# A nanobody against an Aha1-like domain

The surface this nanobody covers combines a helix, parts of several strands and neighbouring loops rich in proline and alanine. It belongs to the Activator of Hsp90 ATPase homologue 1/2-like C-terminal domain-containing protein from Pseudomonadota. Nothing here is measured: structures and outcomes alike are computed predictions.

Target: MSEKRSAPFVIERTFSAPRALVYAALTEARHLSQWMAPAGMEITQCKVDARVGGTFHYAMKARGFAAAPTMWGKWTFRELEAPRRLVAVVQFSDADGGVTRHPLAPQWPLLTLSTTTLGEAPGGTLMQVEWRALDANAGEQATFDASHAAMTMGWRATMDVLDGYLQQHK

Starting nanobody: EVQLVESGGGLVQPGGSLTLSCAASGFTFTDYIMAWYRQAPGKKRELVAGVLHDMPDGYMDSVKGRFTISRDNAKNSVYLQMNSLRAEDTAVYYCAAVDLRDNDIKYWGQGTLVTVSS

A model of the two together, with the target as the first chain:
Amino acid sequence: MSEKRSAPFVIERTFSAPRALVYAALTEARHLSQWMAPAGMEITQCKVDARVGGTFHYAMKARGFAAAPTMWGKWTFRELEAPRRLVAVVQFSDADGGVTRHPLAPQWPLLTLSTTTLGEAPGGTLMQVEWRALDANAGEQATFDASHAAMTMGWRATMDVLDGYLQQHK
Amino acid sequence: EVQLVESGGGLVQPGGSLTLSCAASGFTFTDYIMAWYRQAPGKKRELVAGVLHDMPDGYMDSVKGRFTISRDNAKNSVYLQMNSLRAEDTAVYYCAAVDLRDNDIKYWGQGTLVTVSS
Repeated sequence: MSEKRSAPFVIERTFSAPRALVYAALTEARHLSQWMAPAGMEITQCKVDARVGGTFHYAMKARGFAAAPTMWGKWTFRELEAPRRLVAVVQFSDADGGVTRHPLAPQWPLLTLSTTTLGEAPGGTLMQVEWRALDANAGEQATFDASHAAMTMGWRATMDVLDGYLQQHK
Repeated sequence: EVQLVESGGGLVQPGGSLTLSCAASGFTFTDYIMAWYRQAPGKKRELVAGVLHDMPDGYMDSVKGRFTISRDNAKNSVYLQMNSLRAEDTAVYYCAAVDLRDNDIKYWGQGTLVTVSS
């Protein structure tokens, strides 16, 4: 079956918080270190250089479970237009910030592009996240395209955590 | 409610083979990477193999060519075929369901012991 250009992954969420706070929560280590980890995980390293060409580099592992493997991730910022827009290349990484493949799914794209826009909504901020595979071969693109349900599940969980965090800080 | 139940562990001689199985229930199986981890006495739990959908599998270097992971989405089951076993493969083997985006291990099984000994 021939491949065609697939639609990117898109998800939206409205937060009851000002755009400036939502933008700060996405770009500042003091916020990212508090909310970015899924429930049951903790951020164990968090370094953010929020400028074009700068990076967000982090590590997380299961809370209170020293034998659990450490996961490293890195975002490299391509665009930062406070408080409205953030574009980053997203990857798995090693502890030194080198690019690594998904350890469990070798056909997951090596790089993805995350585009986040923040618009106004009644009483808050509408966040839209668009994700697409970046420079993917056909197998990587097929893997990404087959995974939208899993990505929806993961992003909903992340957005729930962010929502709770913003409620506490607005 | 959520269960991951491993089976197939046991005692085997070096060079032997075992097949591990993991039956999953209580969650949407196809939304997760399914994986096997292992923990040898006194060591950290480490990834052995993972599989996403029907895509090519990921393996740790020391098991490549000897172990094969597979999944049957209709049966909500994941398998690990282990061949050419060595003493250093002795460990408790754990099934896991893993979030694709952040590699968060959402569910662990209770483990099955594999002992490779003369």

Numbering runs sequentially along each chain and follows no antibody scheme. Each round mutates the current lead, the best nanobody so far, and is compared with it.

## CDR3 and CDR2 against the loops and helix

Round 1 changes aspartate 104 to lysine and isoleucine 105 to leucine in CDR3. Asp104 rests on target Pro38 and Met41, while Ile105 has no consistent partner. The variant is predicted to bind much more weakly. It cannot be placed reliably on the target; the longer, oppositely charged lysine is a suspect, but this round cannot separate the mutations.

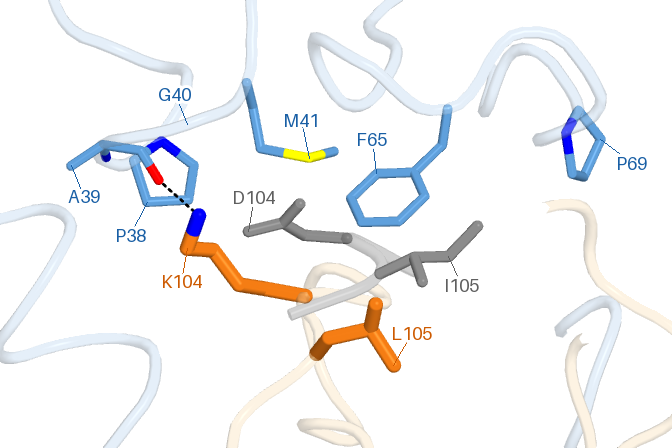
Aspartate 104 to lysine and isoleucine 105 to leucine near target Pro38, Met41 and Pro69, with old side chains gray, new ones orange and target residues blue. Dashes in these pictures mark polar contacts in a single prediction; a bond that most other predictions lack is treated as absent in the text.

In CDR2, round 2 takes methionine 55 to phenylalanine and aspartate 57 to valine. Met55 grazes target Ala142 and Thr143, and Asp57 brushes target Pro106. Predicted binding is far worse. No dependable pose emerges, and such light contacts do not explain the loss.

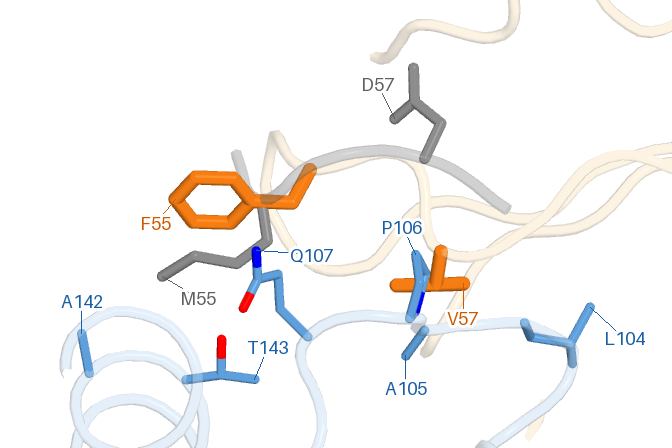
Methionine 55 to phenylalanine and aspartate 57 to valine, overlaid on the lead's pose near target Pro106, Ala142 and Thr143.

Round 3 mutates histidine 53 to tyrosine, where CDR2 hydrogen-bonds to Ser147 on the target helix. This is a much poorer predicted binder. Its placement is uncertain, plausibly because the longer tyrosine cannot reproduce the histidine's bonding geometry.

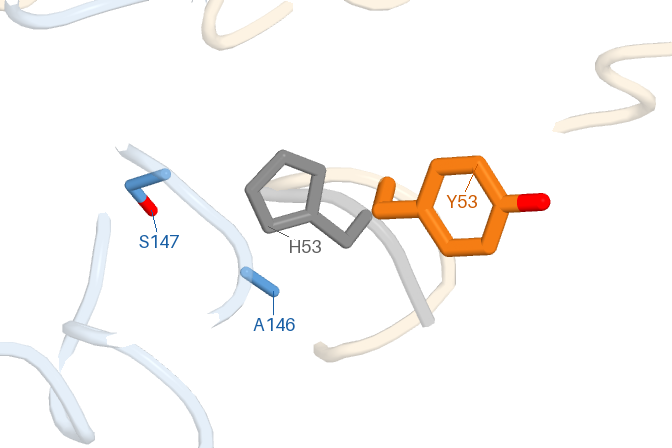
Histidine 53 to tyrosine, overlaid on the lead's pose beside target Ala146 and Ser147.

Round 4 tests isoleucine 105 to leucine alone, at a position without lasting target contact. The variant is predicted to bind worse. Its pose is unresolved; isoleucine's branching may help shape CDR3. The loss is smaller than in round 1, suggesting that the lysine did additional harm there.

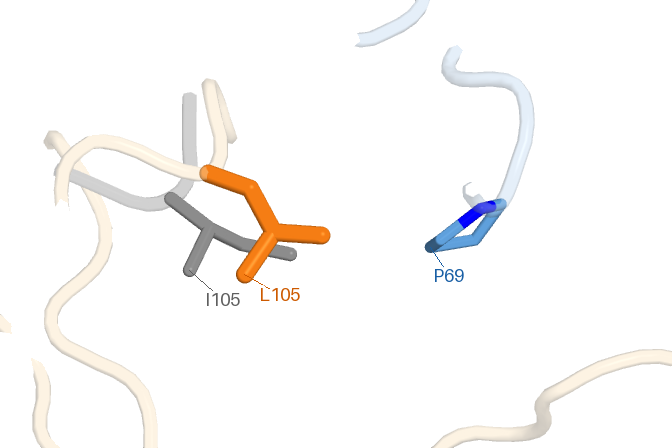
Isoleucine 105 to leucine near target Pro69.

Round 5 changes arginine 101 to tyrosine. This CDR3 arginine lies against target Trp155 and hydrogen-bonds to the helix at Thr158 and the backbone of Gly154. The mutation is predicted to impair binding. No clear pose results, and a single hydroxyl is probably a poor substitute for arginine's spread of hydrogen-bond donors.

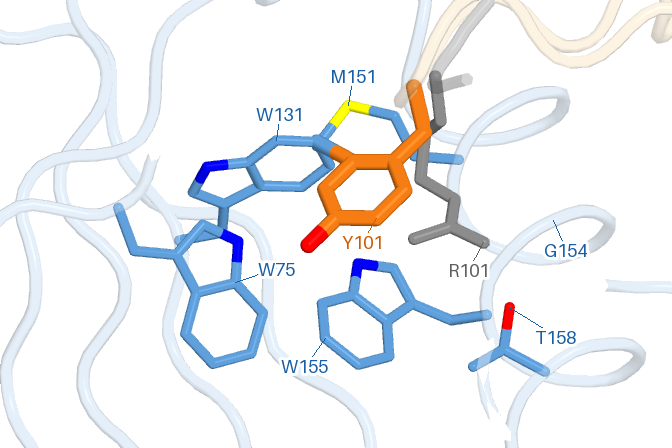
Arginine 101 to tyrosine among target Trp131, Gly154, Trp155 and Thr158.

## CDR1 on target Met153

Round 6 takes aspartate 31 to phenylalanine, where CDR1 leans on target Met153. The model predicts much weaker binding. It offers no trustworthy pose; aromatic rings often suit methionine, but this one may be too bulky for the space beside the helix.

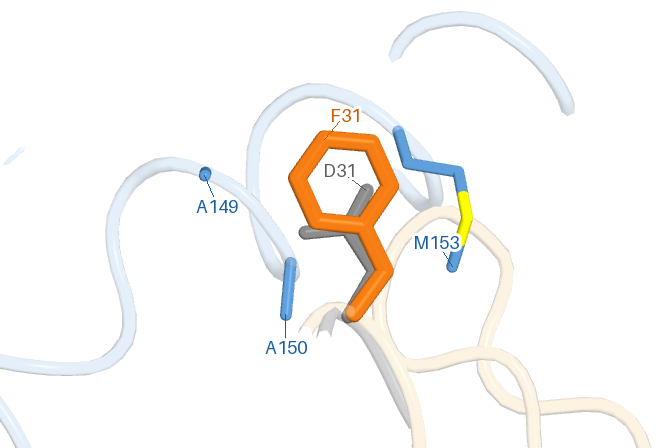
Aspartate 31 to phenylalanine, overlaid on the lead's pose near target Ala149, Ala150 and Met153.

Round 7 combines tyrosine 32 to tryptophan in CDR1 with valine 98 to alanine in CDR3. Tyr32 touches target Met153, and Val98 meets target Leu104. Together they make a far poorer predicted binder. With no settled pose, either crowding by tryptophan or lost hydrophobic packing at alanine could be responsible.

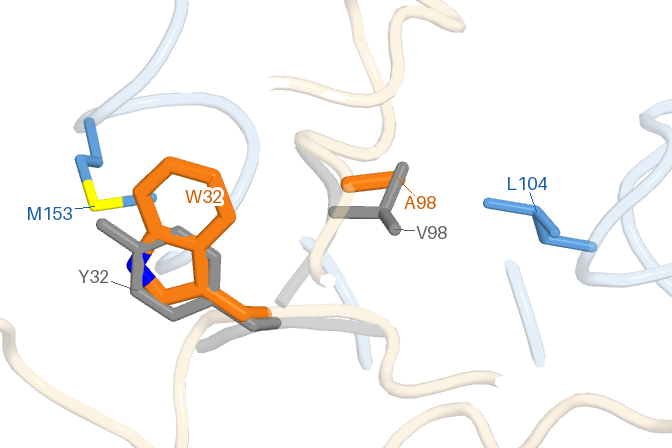
Tyrosine 32 to tryptophan and valine 98 to alanine, with target Met153 and Leu104.

## CDR2's loop contact and the middle of CDR3

Round 8 mutates proline 56 to alanine in CDR2, where the proline sits against target Gln107. The variant is predicted to bind much more tightly and becomes the current lead. Ala56 only skims Gln107, so added contact is not the explanation. More likely, releasing proline's backbone constraint lets CDR2 settle better.

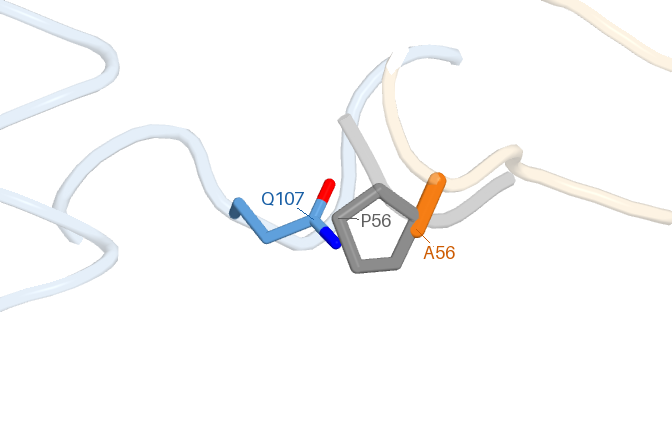
Proline 56 to alanine beside target Gln107.

Round 9 changes arginine 101 to glutamate and aspartate 102 to glutamate. In this lead, Arg101 keeps its helix hydrogen bonds and also touches target Trp131, while Asp102 grazes target Pro38, Met71 and Phe92. The pair is predicted to impair binding. Glu101 still meets Trp131 and bonds to the target's Trp155 backbone, and Glu102 rests on Pro38. However, the bonds to target Gly154 and Thr158 disappear, as does binder Leu100's contact with target Ala150, which may account for the loss.

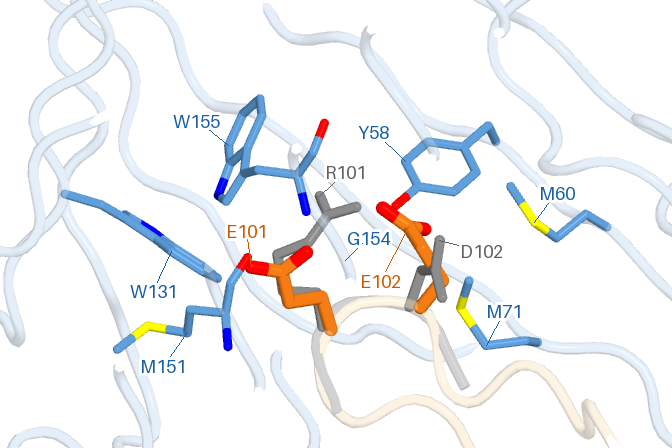
Arginine 101 to glutamate and aspartate 102 to glutamate near target Met71, Trp131, Gly154 and Trp155.

## CDR1 and the flanks of CDR2 and CDR3

Round 10 pairs aspartate 31 to valine with glycine 50 to arginine. Asp31 contacts target Met153, and Gly50 in CDR2 just reaches target Leu104. This variant is predicted to bind far worse. It docks differently, with Val31 on target Pro69 and Met71 and Arg50 lacking a stable partner. Perhaps arginine cannot fit the original interface, though neither mutation is isolated.

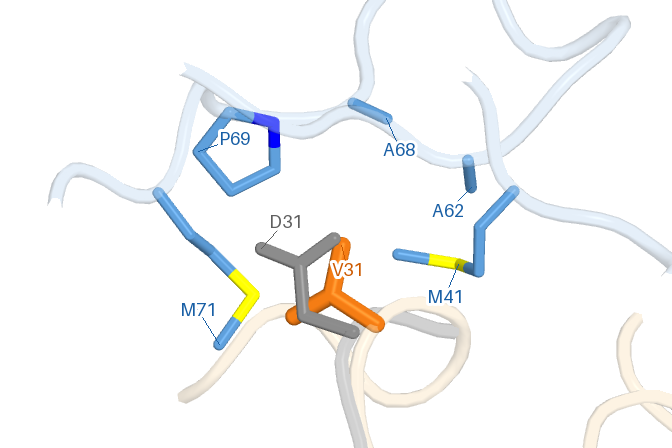
Aspartate 31 to valine near target Pro69 and Met71, with the old binder overlaid on the new pose.

Round 11 takes aspartate 31 to leucine and aspartate 104 to threonine. The first aspartate lies on target Met153, the second on target Pro38 and Met41. The result is a better predicted binder, and both mutations join Ala56 in the current lead. Leu31 adds target Ala149, while Thr104 keeps the old partners. Elsewhere, binder Tyr37 and Met55 gain target Pro69 and Gln107 respectively, and binder Asn103 trades a hydrogen bond to target His102 for packing. Removing charge from these nonpolar patches probably helps, but the credit cannot be divided.

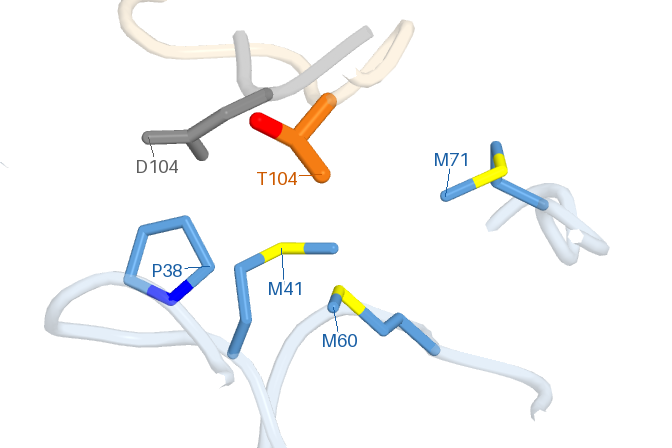
Aspartate 104 to threonine near target Pro38, Met41, Met60 and Met71.

Round 12 changes glycine 50 to tyrosine and isoleucine 105 to methionine. Gly50 lightly touches target Leu104, and Ile105 now brushes target Met41 and Pro69. Predicted binding weakens sharply. No reliable pose remains. As in round 10, bulk at position 50 may be unwelcome, although replacing Ile105 could also contribute.

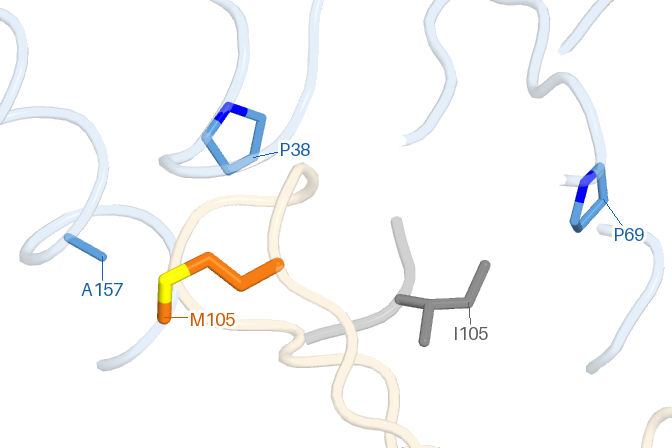
Isoleucine 105 to methionine, overlaid on the lead's pose near target Pro38, Pro69 and Ala157.

## Along the target loop from His102 to Gln107

Round 13 mutates alanine 56 to proline, at a site with no persistent target contact in this lead. The variant is predicted to bind much more weakly. Proline finds no steady partner either, but the pose shifts and binder Asn103 loses target Met71. This mirrors round 8 and again suggests a backbone effect.

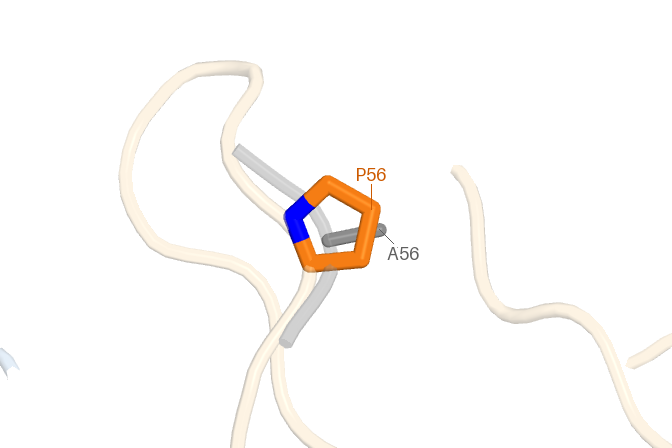
Alanine 56 to proline, with the old binder overlaid on the new pose and no target residue close enough to draw.

Round 14 takes glycine 58 to alanine, where CDR2 skims target Pro103, Leu104 and Pro106. Predicted binding is essentially unchanged, so the lead keeps glycine. Ala58 sits against Leu104 and Pro106, but binder His53 loses target Ala146 and binder Met55 loses target Gln107. The gains and losses may cancel.

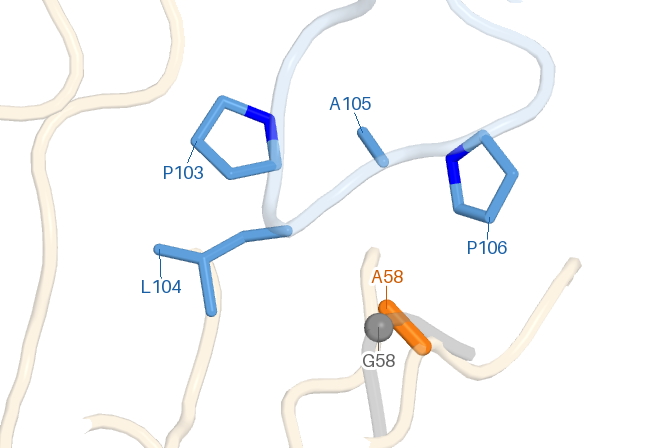
Glycine 58 to alanine beside target Pro103, Leu104, Ala105 and Pro106.

Round 15 changes asparagine 103 to tyrosine in CDR3. The asparagine nestles among target Met71, Phe92, His102 and Pro103. The mutation is predicted to impair binding severely. Tyrosine keeps those neighbours, but the pose shifts, and framework residues Tyr37, Arg45 and Leu47 lose their contacts with target Pro69, Ala67 and Pro103 respectively. The larger ring probably levers the nanobody out of position.

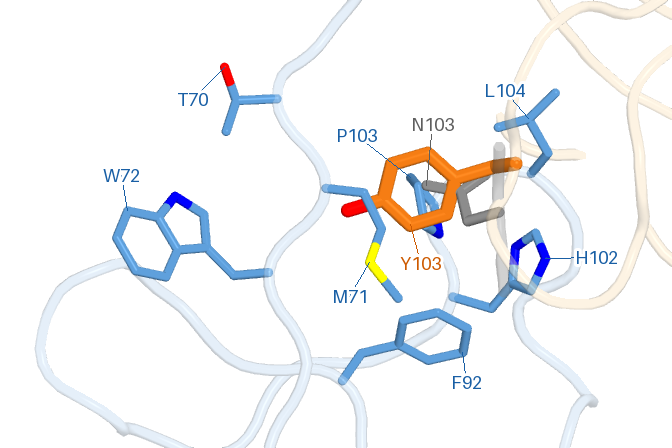
Asparagine 103 to tyrosine among target Met71, Phe92, His102 and Pro103.

## The whole interface

The best design is the round 11 lead, carrying Leu31, Ala56 and Thr104. It is predicted to bind far better than the start, and its interface is modelled with moderate confidence.

Final nanobody: EVQLVESGGGLVQPGGSLTLSCAASGFTFTLYIMAWYRQAPGKKRELVAGVLHDMADGYMDSVKGRFTISRDNAKNSVYLQMNSLRAEDTAVYYCAAVDLRDNTIKYWGQGTLVTVSS

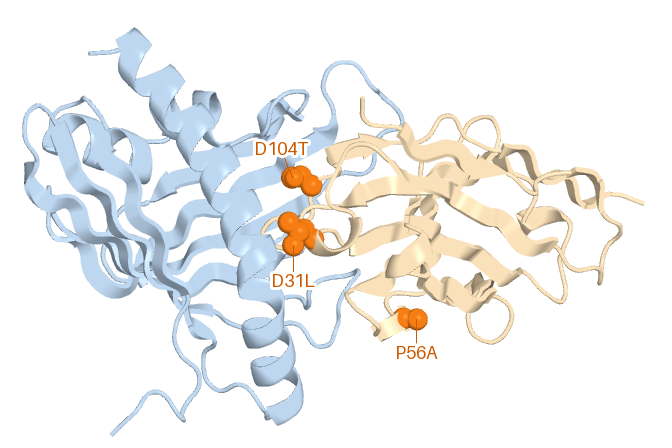
The final complex, with the target pale blue, the binder pale orange and side chains that differ from the start as orange spheres.

The predictions favor hydrophobic coverage combined with well-placed hydrogen bonds. Binder Ile33, Leu47 and Val98 surround target Leu104, binder Leu100 meets target His102 and Trp108, and the framework covers the target loop from Phe65 to Pro69. Against the helix, the preferred binder residues are the hydrogen-bonding His53 and Arg101, with Tyr32 resting on target Met153.

The predictions also favor uncharged, moderately sized residues at binder positions 31 and 104, tested together as leucine and threonine, along with alanine at 56, a compact asparagine at 103 and isoleucine at 105. Position 58 accepts glycine or alanine. They disfavor proline at 56, phenylalanine at 31 and tyrosine at 53, 101 or 103. Less certainly, since the evidence comes from paired mutations, they argue against bulk at 50 and lysine at 104.